Design review of a minibinder against a PadR-family protein

The target is the transcription regulator PadR N-terminal domain-containing protein from Actinomycetes.

Target sequence: MRMAIIDVLHRARTAGEPINGYQVIQEIAELSNGEWRPSPGSVYPTIQQLQDEGLVEADDERGRRTVRLTDAGVEWVEANTDELASVWAPFVRAERPAADQPSGQADIKSEIGQVVSAVWQLATQGSEAQKKAALDVLVDTRRRLYGILADGRDAER

Starting binder sequence: GIREFLERILEELEERIDEIFEEYARIQEYLIDALDDYMFDMADEGGSEEAMDEADRRHEEIQDALFDYFMSQLMSEFAAYQFVQFLLELL

All structures, and all judgments of whether binding rose, fell or held, were computed rather than measured.

Trial 1 changed Ala43 to Leu in the binder's first helix, where alanine lay against the target's Tyr44. With this mutation, predicted binding appeared enhanced, and the variant became the reference, the design to beat. Leucine kept Tyr44 and also reached the target's Pro45 and Gln48. The added nonpolar contact probably outweighed the polar links lost from binder Asp41 and Asp44.

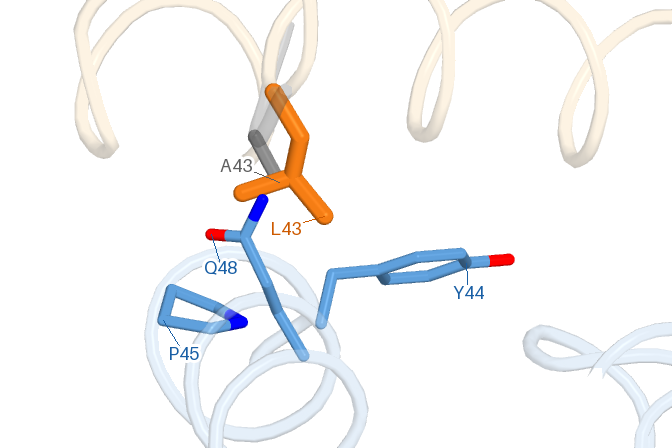
Ala43 to Leu beside target Tyr44, Pro45 and Gln48, with the old side chain gray, the new one orange and target residues blue. In every panel, a dashed line is a polar contact in that particular model; the description keeps to bonds found in a majority of the models.

Trial 2 changed Met52 to Ala, Asp64 to His and Phe67 to Trp in the second helix. On the target, Met52 had touched Pro40 and Gly41, Asp64 had formed a salt bridge with Lys109, and Phe67 had rested on Lys109 and Ile112. The variant's predicted affinity decreased sharply. Alanine only grazed its partners, histidine made no lasting contact, and tryptophan shifted to target Ser110 and Gly113. Binder Asp68 also lost its salt bridge to Lys109. Poorer packing at both sites may have contributed.

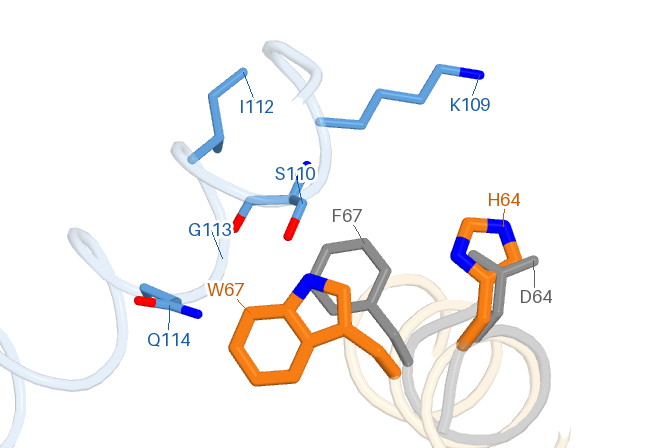
Phe67 to Trp and Asp64 to His near target Lys109, Ser110, Ile112 and Gly113.

Trial 3 changed Asp44, which had a salt bridge to the target's Arg65, to Glu. In the modelled complex, the variant bound about as favorably as the reference and was not kept. Glutamate formed the same bridge, so its extra length apparently added nothing.

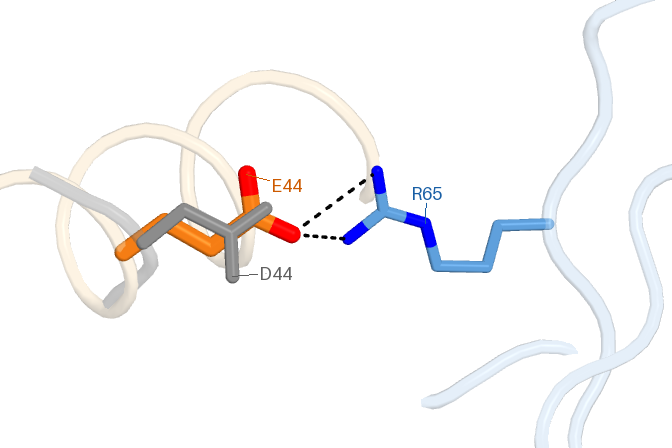
Asp44 to Glu beside target Arg65.

Trial 4 changed Met39 to Ile, Phe40 to His and Met52 to Tyr. The old residues had touched the target's Pro40 and Tyr44, Tyr44 and Arg65, and Pro40 and Gly41, respectively. The predicted outcome for binding was a loss. All kept those partners, and isoleucine added target Tyr22, but binder Asp36 lost its hydrogen bond to the Tyr22 backbone and Asp44 its salt bridge. The more polar rings may have suited this patch poorly, though no mutation was isolated.

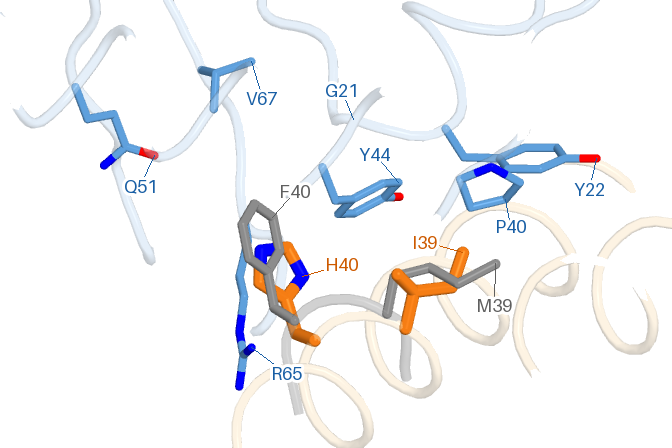
Phe40 to His and Met39 to Ile near target Tyr22, Pro40, Tyr44 and Arg65.

Trial 5 changed Leu35 to Trp, Asp36 to Met and Met52 to Trp. On the target, Leu35 had touched Tyr22 and Met52 had covered Pro40 and Gly41, while Asp36 had hydrogen-bonded to Tyr44 and the backbone of Gly21 and Tyr22. Introduced together, the mutations severely compromised predicted affinity. The binder could not be placed reliably, leaving its contacts unknown. Methionine cannot replace a carboxylate's hydrogen bonds, and the tryptophans may have crowded the interface.

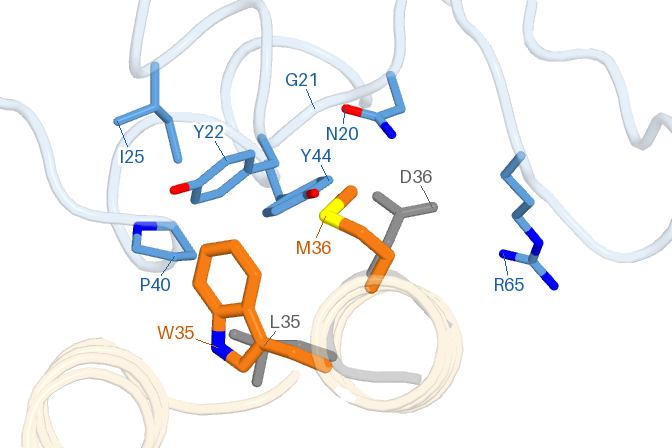
Asp36 to Met and Leu35 to Trp near target Asn20, Gly21, Tyr22 and Tyr44.

Trial 6 changed Asp36 to Glu, Phe40 to Leu and Phe67 to Tyr. Asp36 had made the hydrogen bonds just described, Phe40 had lain against target Tyr44 and Arg65, and Phe67 against Lys109 and Ile112. There was reason to expect weaker binding. Glutamate preserved the hydrogen bonds and tyrosine the packing, but leucine no longer reached Tyr44. Losing that ring contact was one plausible cause, alongside the loss of binder Asp33's hydrogen bond to target Asn20.

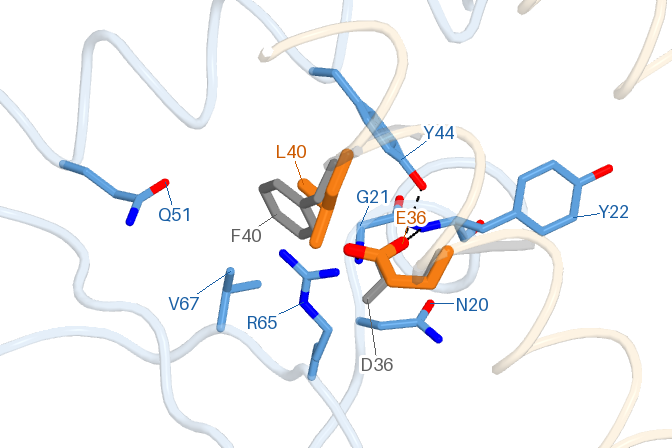
Asp36 to Glu and Phe40 to Leu near target Gly21, Tyr22, Tyr44 and Arg65.

Trial 7 changed only Asp64, the salt-bridge partner of target Lys109, to His. With this mutation, predicted binding appeared essentially unaffected, and the reference stood. Histidine merely brushed the lysine, suggesting that this bridge was dispensable and that the drop in trial 2 depended on the other mutations.

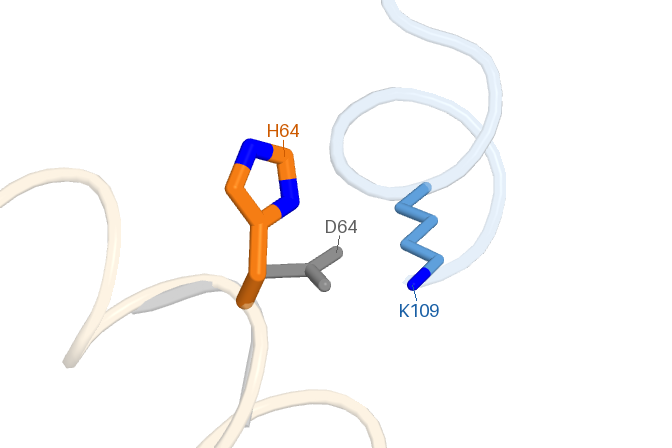
Asp64 to His beside target Lys109.

Trial 8 changed Leu35 to Phe, Phe40 to Lys and Phe67 to Val. The old residues had touched the target's Tyr22, Tyr44 and Arg65, and Lys109 and Ile112, respectively. The variant's predicted affinity decreased. Phe35 additionally reached target Pro40, but Val67 fell short of Ile112, and Lys40, while hydrogen-bonding to the Arg65 backbone, sat close to that residue's positive charge. Repulsion and lost packing were both plausible causes.

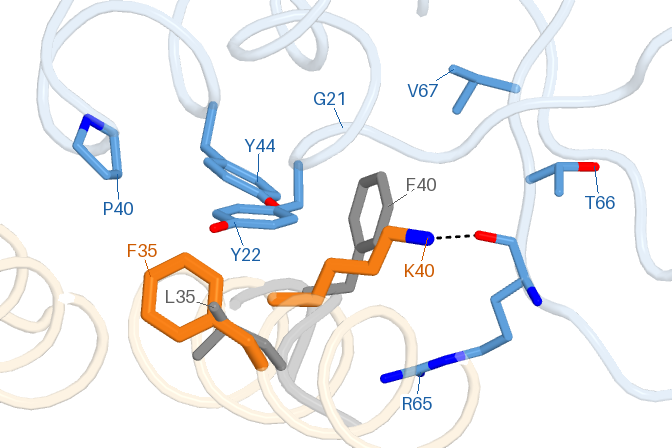
Phe40 to Lys and Leu35 to Phe near target Tyr22, Pro40, Tyr44 and Arg65.

Trial 9 changed Met39, which lay against target Pro40 and Tyr44, to Leu. In the modelled complex, the variant bound about as well as the reference and was set aside. Leucine touched the same residues, as might be expected of a similarly sized nonpolar side chain.

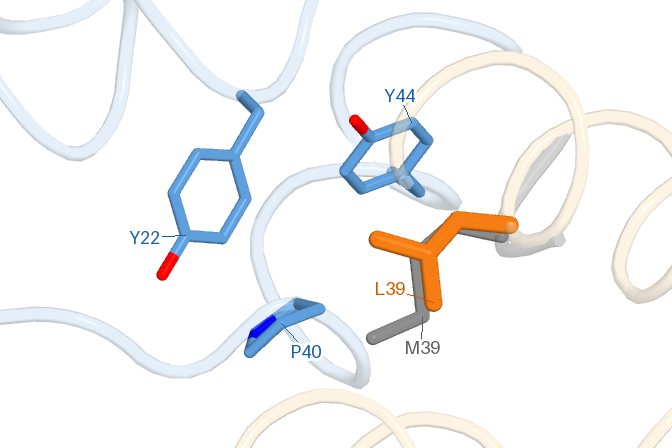
Met39 to Leu near target Tyr22, Pro40 and Tyr44.

Trial 10 changed Ile17 to Thr, Glu49 to Asn and Gln82 to Phe. Ile17 had touched target Trp120 and Glu49 had touched Gly41 and Pro45, while Gln82 had no consistent partner. The predicted outcome was no appreciable change, and none was kept. Threonine still met Trp120, asparagine traded Pro45 for a hydrogen bond to the Gly41 backbone, and phenylalanine found no partner. Small gains and losses may have cancelled.

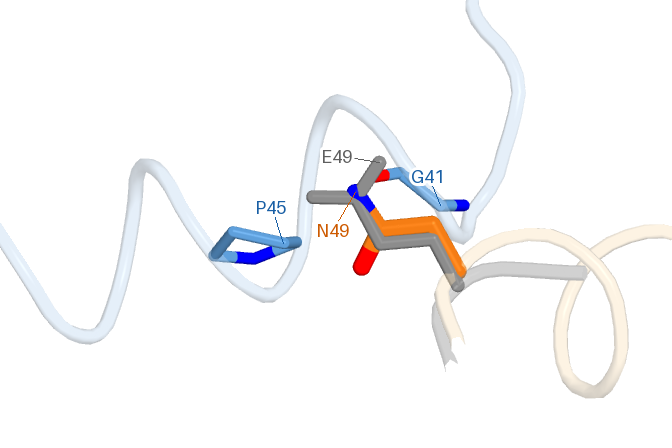
Glu49 to Asn beside target Gly41 and Pro45.

Trial 11 changed Phe21, which covered Val116, Ser117 and Trp120 on a target helix, to Gln. Introduced into the binder, the mutation left predicted affinity largely conserved, and the reference stayed. Glutamine retained only a glancing contact with Ser117, so the ring apparently contributed less than its packing suggested.

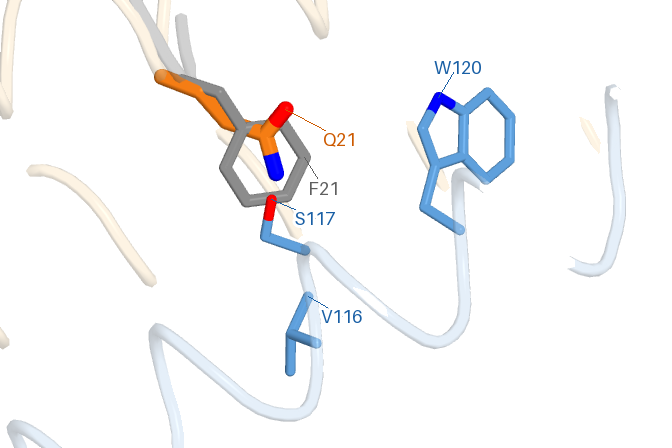
Phe21 to Gln near target Val116, Ser117 and Trp120.

Trial 12 changed Ile17 to Thr, Phe40 to Trp and Glu61 to Arg. Ile17 had touched target Trp120, Phe40 had touched Tyr44 and Arg65, and Glu61 had no regular partner. There was reason to expect stronger binding, and all three mutations entered the reference. Tryptophan kept both contacts and reached target Ile47, while neither Thr17 nor Arg61 engaged the target consistently. The larger ring was the likeliest contributor, although it was never tested alone.

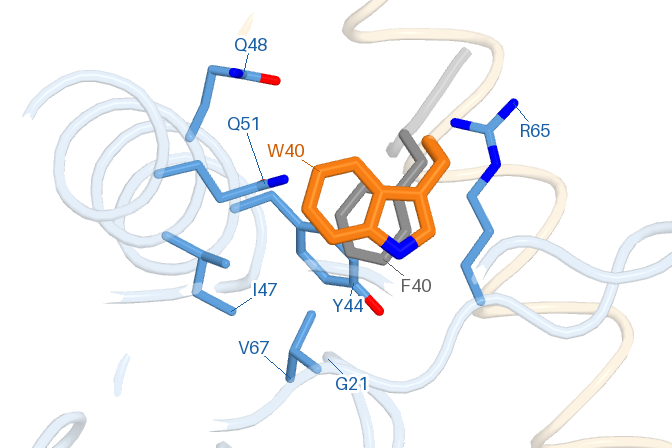
Phe40 to Trp near target Tyr44, Ile47 and Arg65.

Trial 13 changed His59, which rested on target Tyr22, to Phe. With this mutation, predicted binding appeared much the same, and histidine was retained. Phenylalanine lost the contact, while binder Asp53 gained a hydrogen bond to target Ser39. Either the contact mattered little or the new bond compensated.

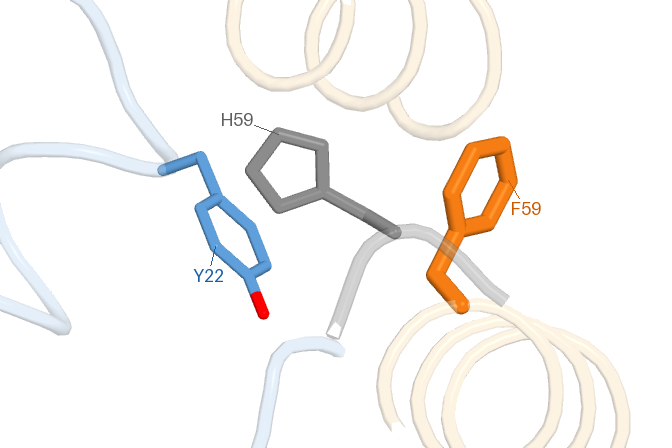
His59 to Phe beside target Tyr22.

Trial 14 changed Met75, which had no lasting target contact, to Leu. The variant's predicted affinity was roughly maintained, and it was not adopted. Leucine also stayed clear of the target, which probably explained the lack of effect.

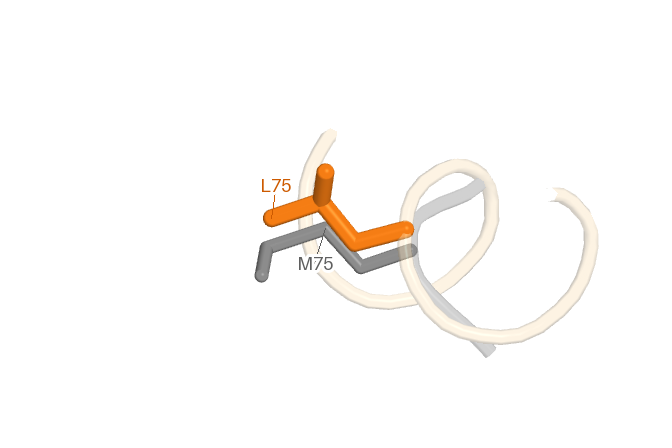
Met75 to Leu, with the old binder overlaid on the new pose and no target residue close enough to draw.

Trial 15 changed Leu35 to Val, Met52 to Phe and Glu60 to Phe. On the target, Leu35 had touched Tyr22, Met52 had touched Pro40, Gly41 and Tyr44, and Glu60 had formed a salt bridge with Arg37. In the modelled complex, the variant bound more favorably than the reference and replaced it. Valine kept Tyr22, Phe52 covered Pro40 and Gly41, and Phe60 lay against Arg37. Binder Met39 also gained Tyr22, and Glu49 hydrogen-bonded to target Ser39. Flat rings can suit proline, glycine and arginine surfaces, but the gain could not be assigned to one mutation, and the Tyr52 and Trp52 combinations had fared badly.

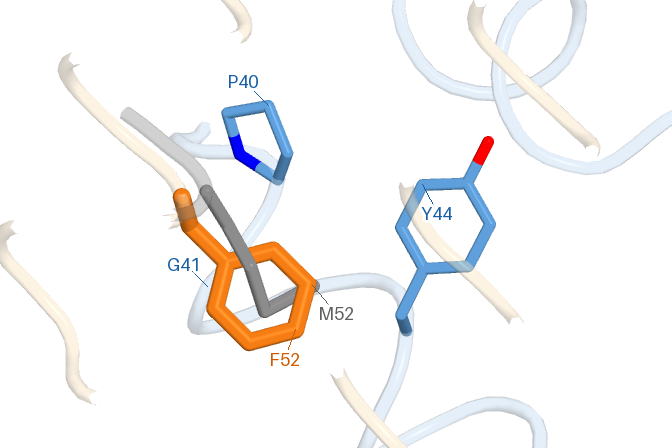
Met52 to Phe near target Pro40, Gly41 and Tyr44, with the old binder overlaid on the new pose.

This variant was the best overall, carrying Thr17, Val35, Trp40, Leu43, Phe52, Phe60 and Arg61. It was predicted to bind far better than the starting design, with a confidently modelled interface.

Final binder sequence: GIREFLERILEELEERTDEIFEEYARIQEYLIDAVDDYMWDMLDEGGSEEAFDEADRRHFRIQDALFDYFMSQLMSEFAAYQFVQFLLELL

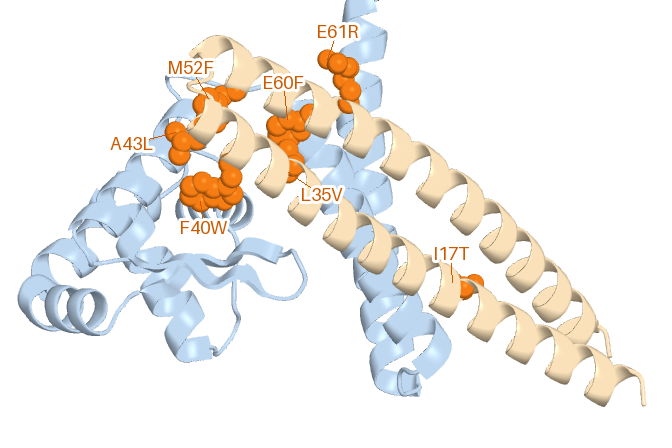
The whole final complex, with the target pale blue, the binder pale orange and side chains that differ from the start as orange spheres.

Overall, the predictions favored nonpolar packing around the target's Tyr22, Pro40, Gly41 and Tyr44. Leucine at binder position 43 had the clearest support, being the only gain from a lone mutation. Combined mutations supported tryptophan at 40, valine at 35 and phenylalanine at 52 and 60, while methionine or leucine served at 39. Asp36 appeared worth keeping for its hydrogen bonds, as did Phe67 against target Lys109 and Ile112. The binder's Phe21, His59 and Asp64 each tolerated replacement.

The predictions disfavored combinations containing His, Leu or Lys at 40, large rings at 35, Ala, Tyr or Trp at 52, or replacements at 36 or 67. None of those mutations was tested alone, so each remained a caution rather than a rule.